# Mutations in an antibody Fv designed against a Bacillus DUF3168 protein

The target was a DUF3168 domain-containing protein from Bacillus, possibly one domain of a longer chain.

Target sequence: MNFEAKNDLTKALTSDEKLKSLVIGGFHNRYANDVTKYPRVIITEIQNKDDGFFDNKANGSILRFQISIFCNTQTVQNETKIAKQVDNVMKNLDYTCYDSQDLFEEENEIYHKALRYSKVFLI

Starting Fv: VH: EVQLVESGGGLVQPGGSLRLSCAASEFTISSYAMSWVRQAPGKGLEWVSVILERGHTFYADSVKGRFTISRDNSKNTLYLQMNSLRAEDTGVYYCARTDELAYDYWGQGTLVTVSS VL: DIQMTQSPSSLSASVGDRVTITCQASQDIVLQLNWYQQKPGKAPKLLIFDASTLHTGVPSRFSASGSGTDFTFTISSLQPEDIATYYCHQGLLYPPTFGQGTRLEIK

Backbone model:
Amino acid sequence: MNFEAKNDLTKALTSDEKLKSLVIGGFHNRYANDVTKYPRVIITEIQNKDDGFFDNKANGSILRFQISIFCNTQTVQNETKIAKQVDNVMKNLDYTCYDSQDLFEEENEIYHKALRYSKVFLI
Amino acid sequence: EVQLVESGGGLVQPGGSLRLSCAASEFTISSYAMSWVRQAPGKGLEWVSVILERGHTFYADSVKGRFTISRDNSKNTLYLQMNSLRAEDTGVYYCARTDELAYDYWGQGTLVTVSS
Amino acid sequence: DIQMTQSPSSLSASVGDRVTITCQASQDIVLQLNWYQQKPGKAPKLLIFDASTLHTGVPSRFSASGSGTDFTFTISSLQPEDIATYYCHQGLLYPPTFGQGTRLEIK
Repeated sequence: MNFEAKNDLTKALTSDEKLKSLVIGGFHNRYANDVTKYPRVIITEIQNKDDGFFDNKANGSILRFQISIFCNTQTVQNETKIAKQVDNVMKNLDYTCYDSQDLFEEENEIYHKALRYSKVFLI
Repeated sequence: EVQLVESGGGLVQPGGSLRLSCAASEFTISSYAMSWVRQAPGKGLEWVSVILERGHTFYADSVKGRFTISRDNSKNTLYLQMNSLRAEDTGVYYCARTDELAYDYWGQGTLVTVSS
Repeated sequence: DIQMTQSPSSLSASVGDRVTITCQASQDIVLQLNWYQQKPGKAPKLLIFDASTLHTGVPSRFSASGSGTDFTFTISSLQPEDIATYYCHQGLLYPPTFGQGTRLEIK
């Protein structure tokens, strides 16, 4: 398993000046509590495993992360700009976006864009 | 090249209705937030309404409850239904595409005149 | 609402002059400030977004800077075709708001 990959992408995302100017609520590894401002980003590791290949040879590892953008009604217009910049940072780290999902929590009027990335690390 | 073409403006009496259209070409309208921005004669620019990529809509307080923004994705067209029109609604109405929290493309505008 | 205040409201300058327009936001908008040019009888045109980034195709004589609440727009060497009204704009929070405009004329 590659334990440094999450630290590297977290550093890249949190150090990006454009994202820092947009993501007022900051970057987190878990769902934020009630004092966190919007927009905010949650970084979730979905998968970190060696990708087994034929005849006892491992050709690399597959890592998968979800980058969740949360906005409220006053900040939801920022969602697309944040998502485009997240994608730019992740592409510069050689991640590929393989899925995107738009979610909405009606009770609290919270907008959630989930961006899902993968990267193959060769041995 | 990206183009936005407004239509449907005209002269209308107070209390009347108009429907503005904005035909988009060279991009998919549902992939961007789309806005209406107006300009009264000799005055500055005023945001009127937006429809987001997700389909959620927001309005300026001055038009809330009277105007409805919508889109028809199969026709790649944005609409503004304007009801209960008032003299202060007079102006040129622009359709604008949002990118980078800025309006990167504008239509030519369509004039709405509300006068008895 | 975020109020955007431009200064000056109008100015006259000669071809070749350096022109400076300022915009003040009533609250912190970080870098989320845009500049538009509107020529008489035409739609506005985006010149600058993110406080300082030139939009595609905008001549390099246009520049801008600032952050927080105080922003500056500059034309380094005024050209005859730069006659227009210039607007600053924030799209960070609803409602999006514009400055009142600065009308630029050639002497």

The site comprised helical residues (Lys18, Ser21, Leu22, Val76 to Lys81, Lys84), strand residues (Asp102 to Phe104, Tyr111, His112) and nearby loops. Numbering is sequential along each chain, with no antibody scheme applied. Every structure and binding outcome here was predicted by computation, and none was measured.

Each variant was made from, and compared with, the running best. Residues labelled heavy-chain or light-chain belong to the antibody, and contact partners without a label belong to the target.

## 1. Heavy-chain positions 100 and 101

Mutating heavy-chain glutamate 100 to tryptophan and leucine 101 to glutamate was predicted to impair binding greatly. The original glutamate formed salt bridges with Lys18 and Lys81, and the leucine lay against Gln77, Asn78 and Lys81. The variant could not be placed reliably. Removing a paired charge and replacing a hydrophobic contact with an acid could each have contributed.

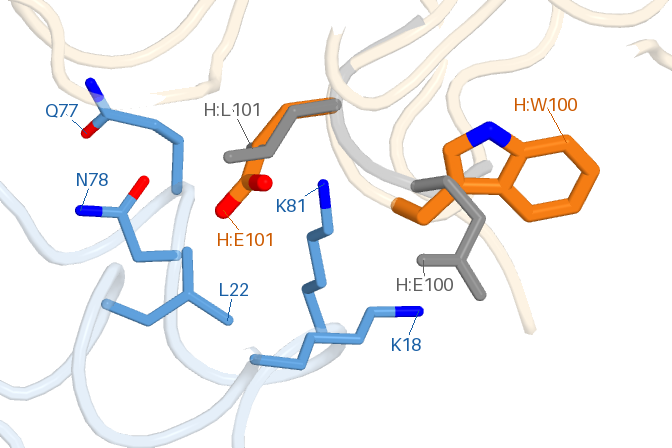
Heavy-chain glutamate 100 to tryptophan and leucine 101 to glutamate, overlaid on the earlier pose near Lys18, Gln77, Asn78 and Lys81, with old side chains gray, new ones orange and target residues blue. Here and below, any dashes link polar atoms that lie close in one sampled model; the text goes by what most predictions agree on, which may be fewer bonds.

## 2. Heavy-chain position 53

With heavy-chain glutamate 53 mutated to asparagine, predicted binding was weaker. The glutamate had rested against Thr80 and hydrogen-bonded to it, whereas the variant's placement was uncertain. The shorter, neutral amide may have been unable to maintain that bond.

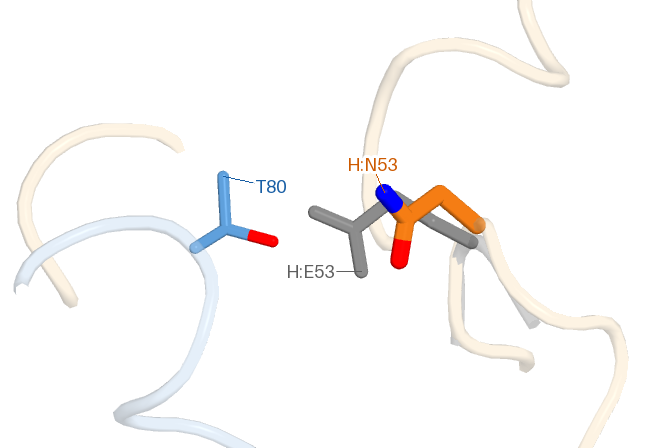
Heavy-chain glutamate 53 to asparagine, beside Thr80.

## 3. Light-chain position 94

Light-chain tyrosine 94 to leucine was computed to be favorable. Leucine kept the contact with Gln77 and added a backbone-to-backbone hydrogen bond with Gln74, while heavy-chain Leu52 also reached Gln77. The smaller side chain perhaps let the loop settle closer. This variant became the running best.

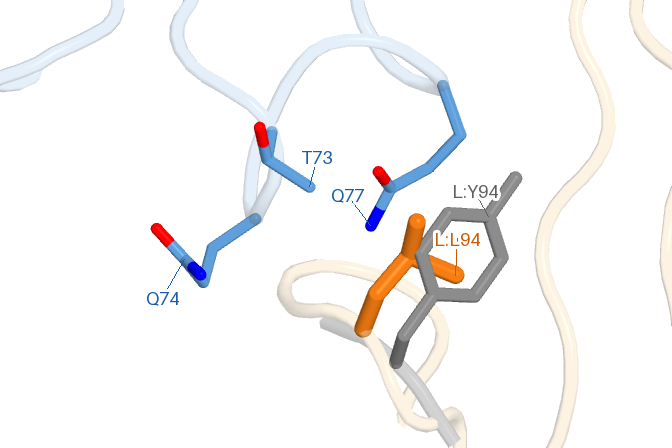
Light-chain tyrosine 94 to leucine, near Gln74 and Gln77.

## 4. Heavy-chain position 54 and light-chain position 93

Predicted binding was far weaker after mutating heavy-chain arginine 54 to isoleucine and light-chain leucine 93 to threonine. Arginine had formed a salt bridge with Glu79 and hydrogen bonds to the backbone of Leu103 and His112. Isoleucine, whose side chain can do neither, retained only a contact with Asp102. Threonine merely grazed Gln74, where leucine had packed. The lost polar network was the likelier cause, although the mutations were not separated.

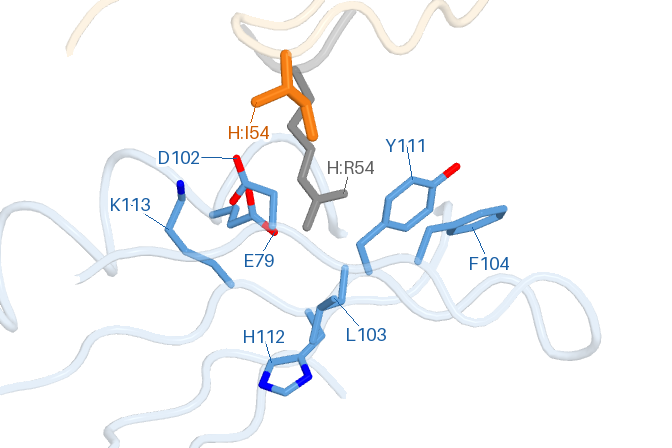
Heavy-chain arginine 54 to isoleucine, among Glu79, Asp102, Leu103 and His112.

## 5. Heavy-chain position 56 and light-chain position 96

Together, heavy-chain histidine 56 to phenylalanine and light-chain proline 96 to asparagine were predicted to improve binding. Histidine had contacted Tyr111, and the more hydrophobic phenylalanine met both Tyr111 and Phe104. Asparagine brushed Gln77, whereas proline had made no lasting contact. Heavy-chain Arg54 gained a salt bridge with Asp102 but lost Tyr111 and His112. Neither mutation could be credited alone, and both entered the running best.

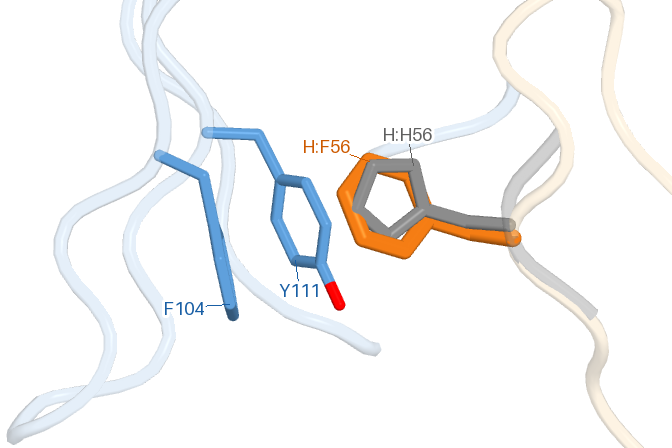
Heavy-chain histidine 56 to phenylalanine, beside Phe104 and Tyr111.

## 6. Heavy-chain positions 52 and 54

Heavy-chain leucine 52 to tyrosine with arginine 54 to isoleucine was computed to be strongly unfavorable. Leucine had sat against Val76 and Gln77, and arginine had paired with Glu79 and Asp102. No dependable binding mode emerged. Crowding by tyrosine may have compounded the loss of the positive charge.

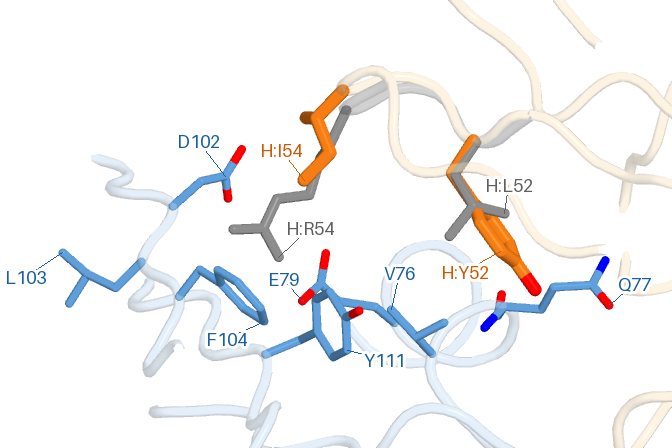
Heavy-chain leucine 52 to tyrosine and arginine 54 to isoleucine, overlaid on the earlier pose near Val76, Gln77, Glu79 and Asp102.

## 7. Light-chain position 96

Light-chain asparagine 96 to serine reduced predicted binding. The faint contact with Gln77 disappeared, although the backbone of light-chain Gly91 gained a hydrogen bond to that residue. These small shifts did not clearly explain the result.

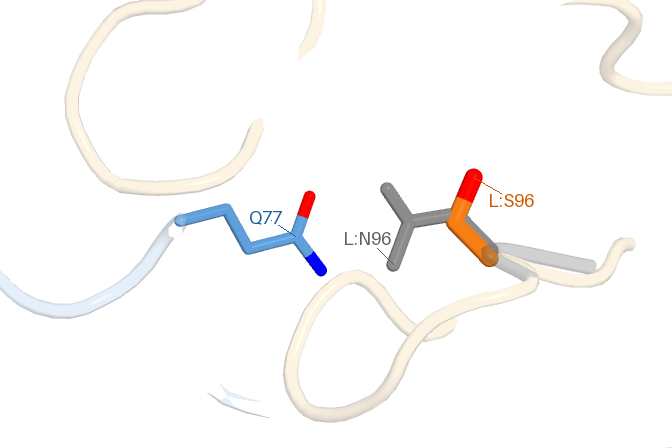
Light-chain asparagine 96 to serine, near Gln77.

## 8. Heavy-chain position 56 and light-chain position 94

When heavy-chain phenylalanine 56 and light-chain leucine 94 were both mutated to tyrosine, predicted binding was greatly reduced. The original residues had engaged Phe104 and Tyr111, and Gln74 and Gln77, respectively, but the variant's position was unresolved. The reversal at position 94 probably contributed. However, the starting design had accommodated that tyrosine, so the new hydroxyl at position 56 may also have mattered.

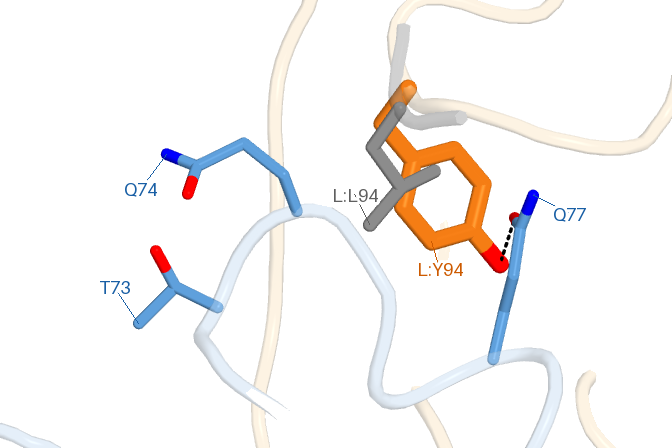
Light-chain leucine 94 to tyrosine, near Thr73, Gln74 and Gln77.

## 9. Light-chain position 32

Light-chain glutamine 32 to valine was predicted to impair binding. Glutamine had hydrogen-bonded to Ser21 and Lys81 and leaned on Leu22, while valine only skimmed Leu22. The salt bridge between heavy-chain Asp99 and Lys84 also disappeared. This position apparently needed both reach and a polar tip.

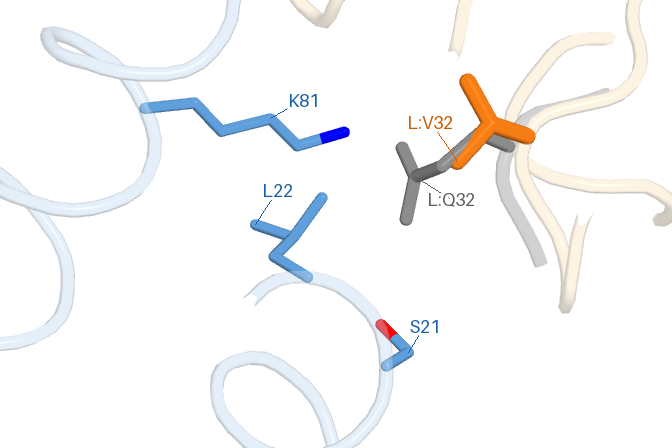
Light-chain glutamine 32 to valine, near Ser21, Leu22 and Lys81.

## 10. Heavy-chain position 56 and light-chain position 94

Combining heavy-chain phenylalanine 56 to arginine with light-chain leucine 94 to tyrosine made predicted binding much weaker. The variant had no trustworthy placement from which to read contacts. A charged group may have suited the Phe104 and Tyr111 patch poorly, but the tyrosine, shared with variant 8, could also have disturbed the backbone bond to Gln74.

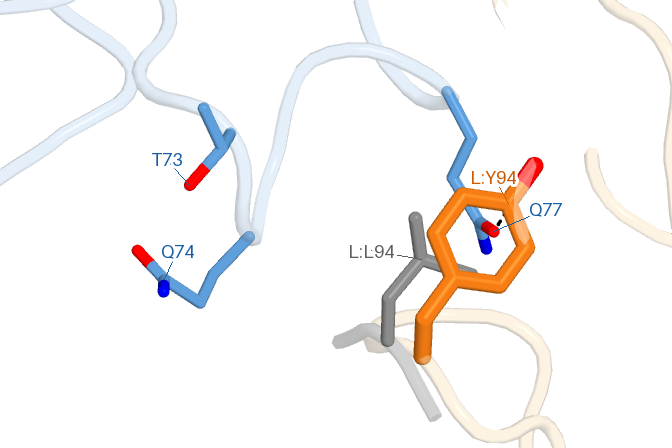
Light-chain leucine 94 to tyrosine in variant 10, near Gln74 and Gln77.

## 11. Heavy-chain position 54 and light-chain position 96

Heavy-chain arginine 54 to lysine with light-chain asparagine 96 to threonine was computed to be highly unfavorable. Lysine kept the salt bridges with Glu79 and Asp102, but lost the Leu103 backbone bond and approached the like-charged Lys113. Threonine, like asparagine, scarcely met Gln77. Heavy-chain Phe56 lost Phe104, and heavy-chain Asp99 lost Lys84. Positive charge alone may have been insufficient at position 54, though threonine could have shared responsibility.

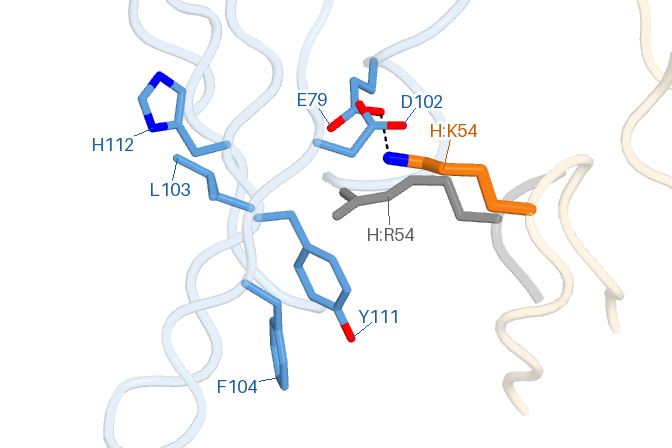
Heavy-chain arginine 54 to lysine, near Glu79, Asp102 and Leu103.

## 12. Heavy-chain position 56

Mutating heavy-chain phenylalanine 56 to leucine left predicted binding essentially unchanged. Leucine retained Tyr111 but not Phe104, and heavy-chain Arg54 lost its Leu103 bond. New backbone hydrogen bonds, from light-chain Gly91 to Gln77 and light-chain Leu94 to Gln74, may have compensated. An aromatic ring thus seemed dispensable, although the running best kept phenylalanine.

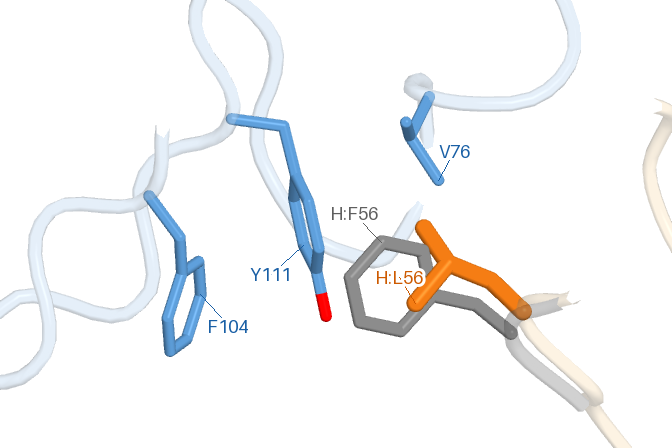
Heavy-chain phenylalanine 56 to leucine, near Phe104 and Tyr111.

## 13. Light-chain positions 30 and 91

With light-chain valine 30 to threonine and glycine 91 to serine, predicted binding was stronger. Threonine, similar in shape to valine but bearing a hydroxyl, stayed against Ser21 and added a hydrogen bond to its backbone. Serine, like glycine, only grazed Asn78. Light-chain Leu92 gained contact with Ile24, while light-chain Leu94 lost Gln77. The new bond was a plausible cause but was not isolated. Both mutations joined the running best.

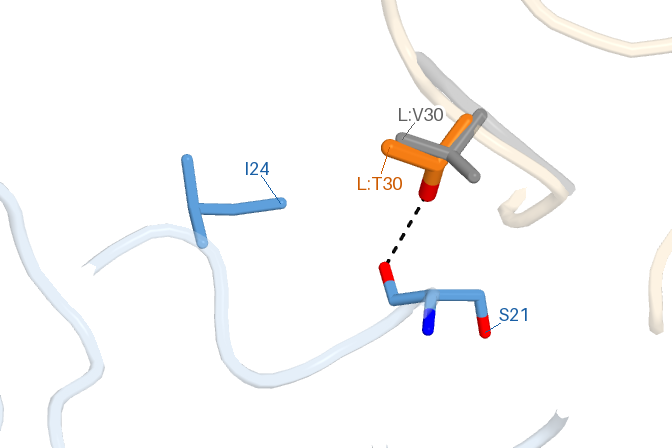
Light-chain valine 30 to threonine, near Ser21 and Ile24.

## 14. Light-chain position 93

Light-chain leucine 93 to histidine was computed to be roughly neutral. Histidine rested against Gln74, whereas leucine had only brushed Gln74 and Thr75. The closer contact brought no evident benefit and was not carried forward.

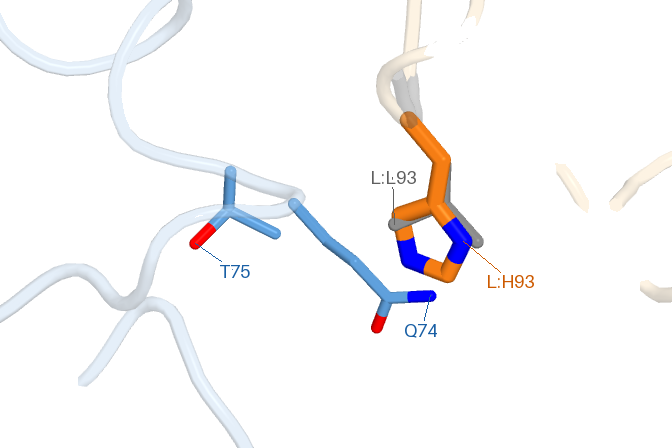
Light-chain leucine 93 to histidine, near Gln74 and Thr75.

## Final design and target preferences

Variant 13 was the overall best, with a confidently modelled interface and far stronger predicted binding than the start. It carried heavy-chain Phe56 and light-chain Thr30, Ser91, Leu94 and Asn96.

Final Fv: VH: EVQLVESGGGLVQPGGSLRLSCAASEFTISSYAMSWVRQAPGKGLEWVSVILERGFTFYADSVKGRFTISRDNSKNTLYLQMNSLRAEDTGVYYCARTDELAYDYWGQGTLVTVSS VL: DIQMTQSPSSLSASVGDRVTITCQASQDITLQLNWYQQKPGKAPKLLIFDASTLHTGVPSRFSASGSGTDFTFTISSLQPEDIATYYCHQSLLLPNTFGQGTRLEIK

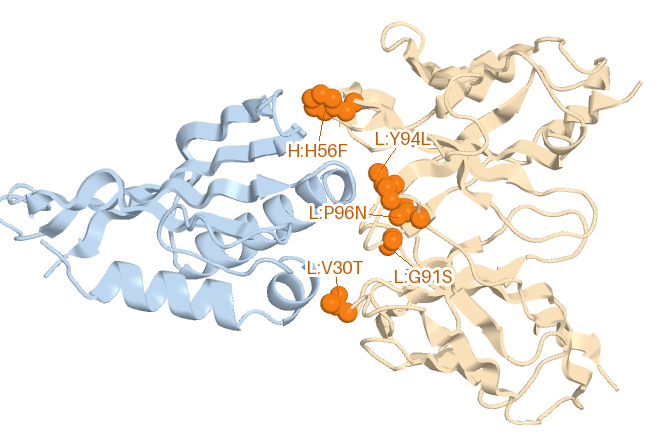
The final complex, with the target pale blue, the binder pale orange and side chains that differ from the start as orange spheres.

The predictions favored complementary charges: heavy-chain Arg54 facing Glu79 and Asp102, and heavy-chain Glu100 facing Lys18 and Lys81. Heavy-chain Asp99 and light-chain Asp50, never mutated, also paired with target lysines. Long polar side chains were preferred at heavy-chain 53 (glutamate, for Thr80) and light-chain 32 (glutamine, for Ser21 and Lys81). The best model placed phenylalanine at heavy-chain 56 against Tyr111, where leucine served about equally. It had leucines at heavy-chain 52 and 101 and light-chain 94, along the Gln74 to Lys81 stretch, and threonine at light-chain 30 beside Ser21.

The predictions argued against asparagine at heavy-chain 53, and against valine at light-chain 32, tyrosine at light-chain 94 and serine at light-chain 96. They also disfavored replacing heavy-chain Arg54, Glu100, Leu52 or Leu101, or placing tyrosine or arginine at heavy-chain 56, although that evidence came only from paired mutations.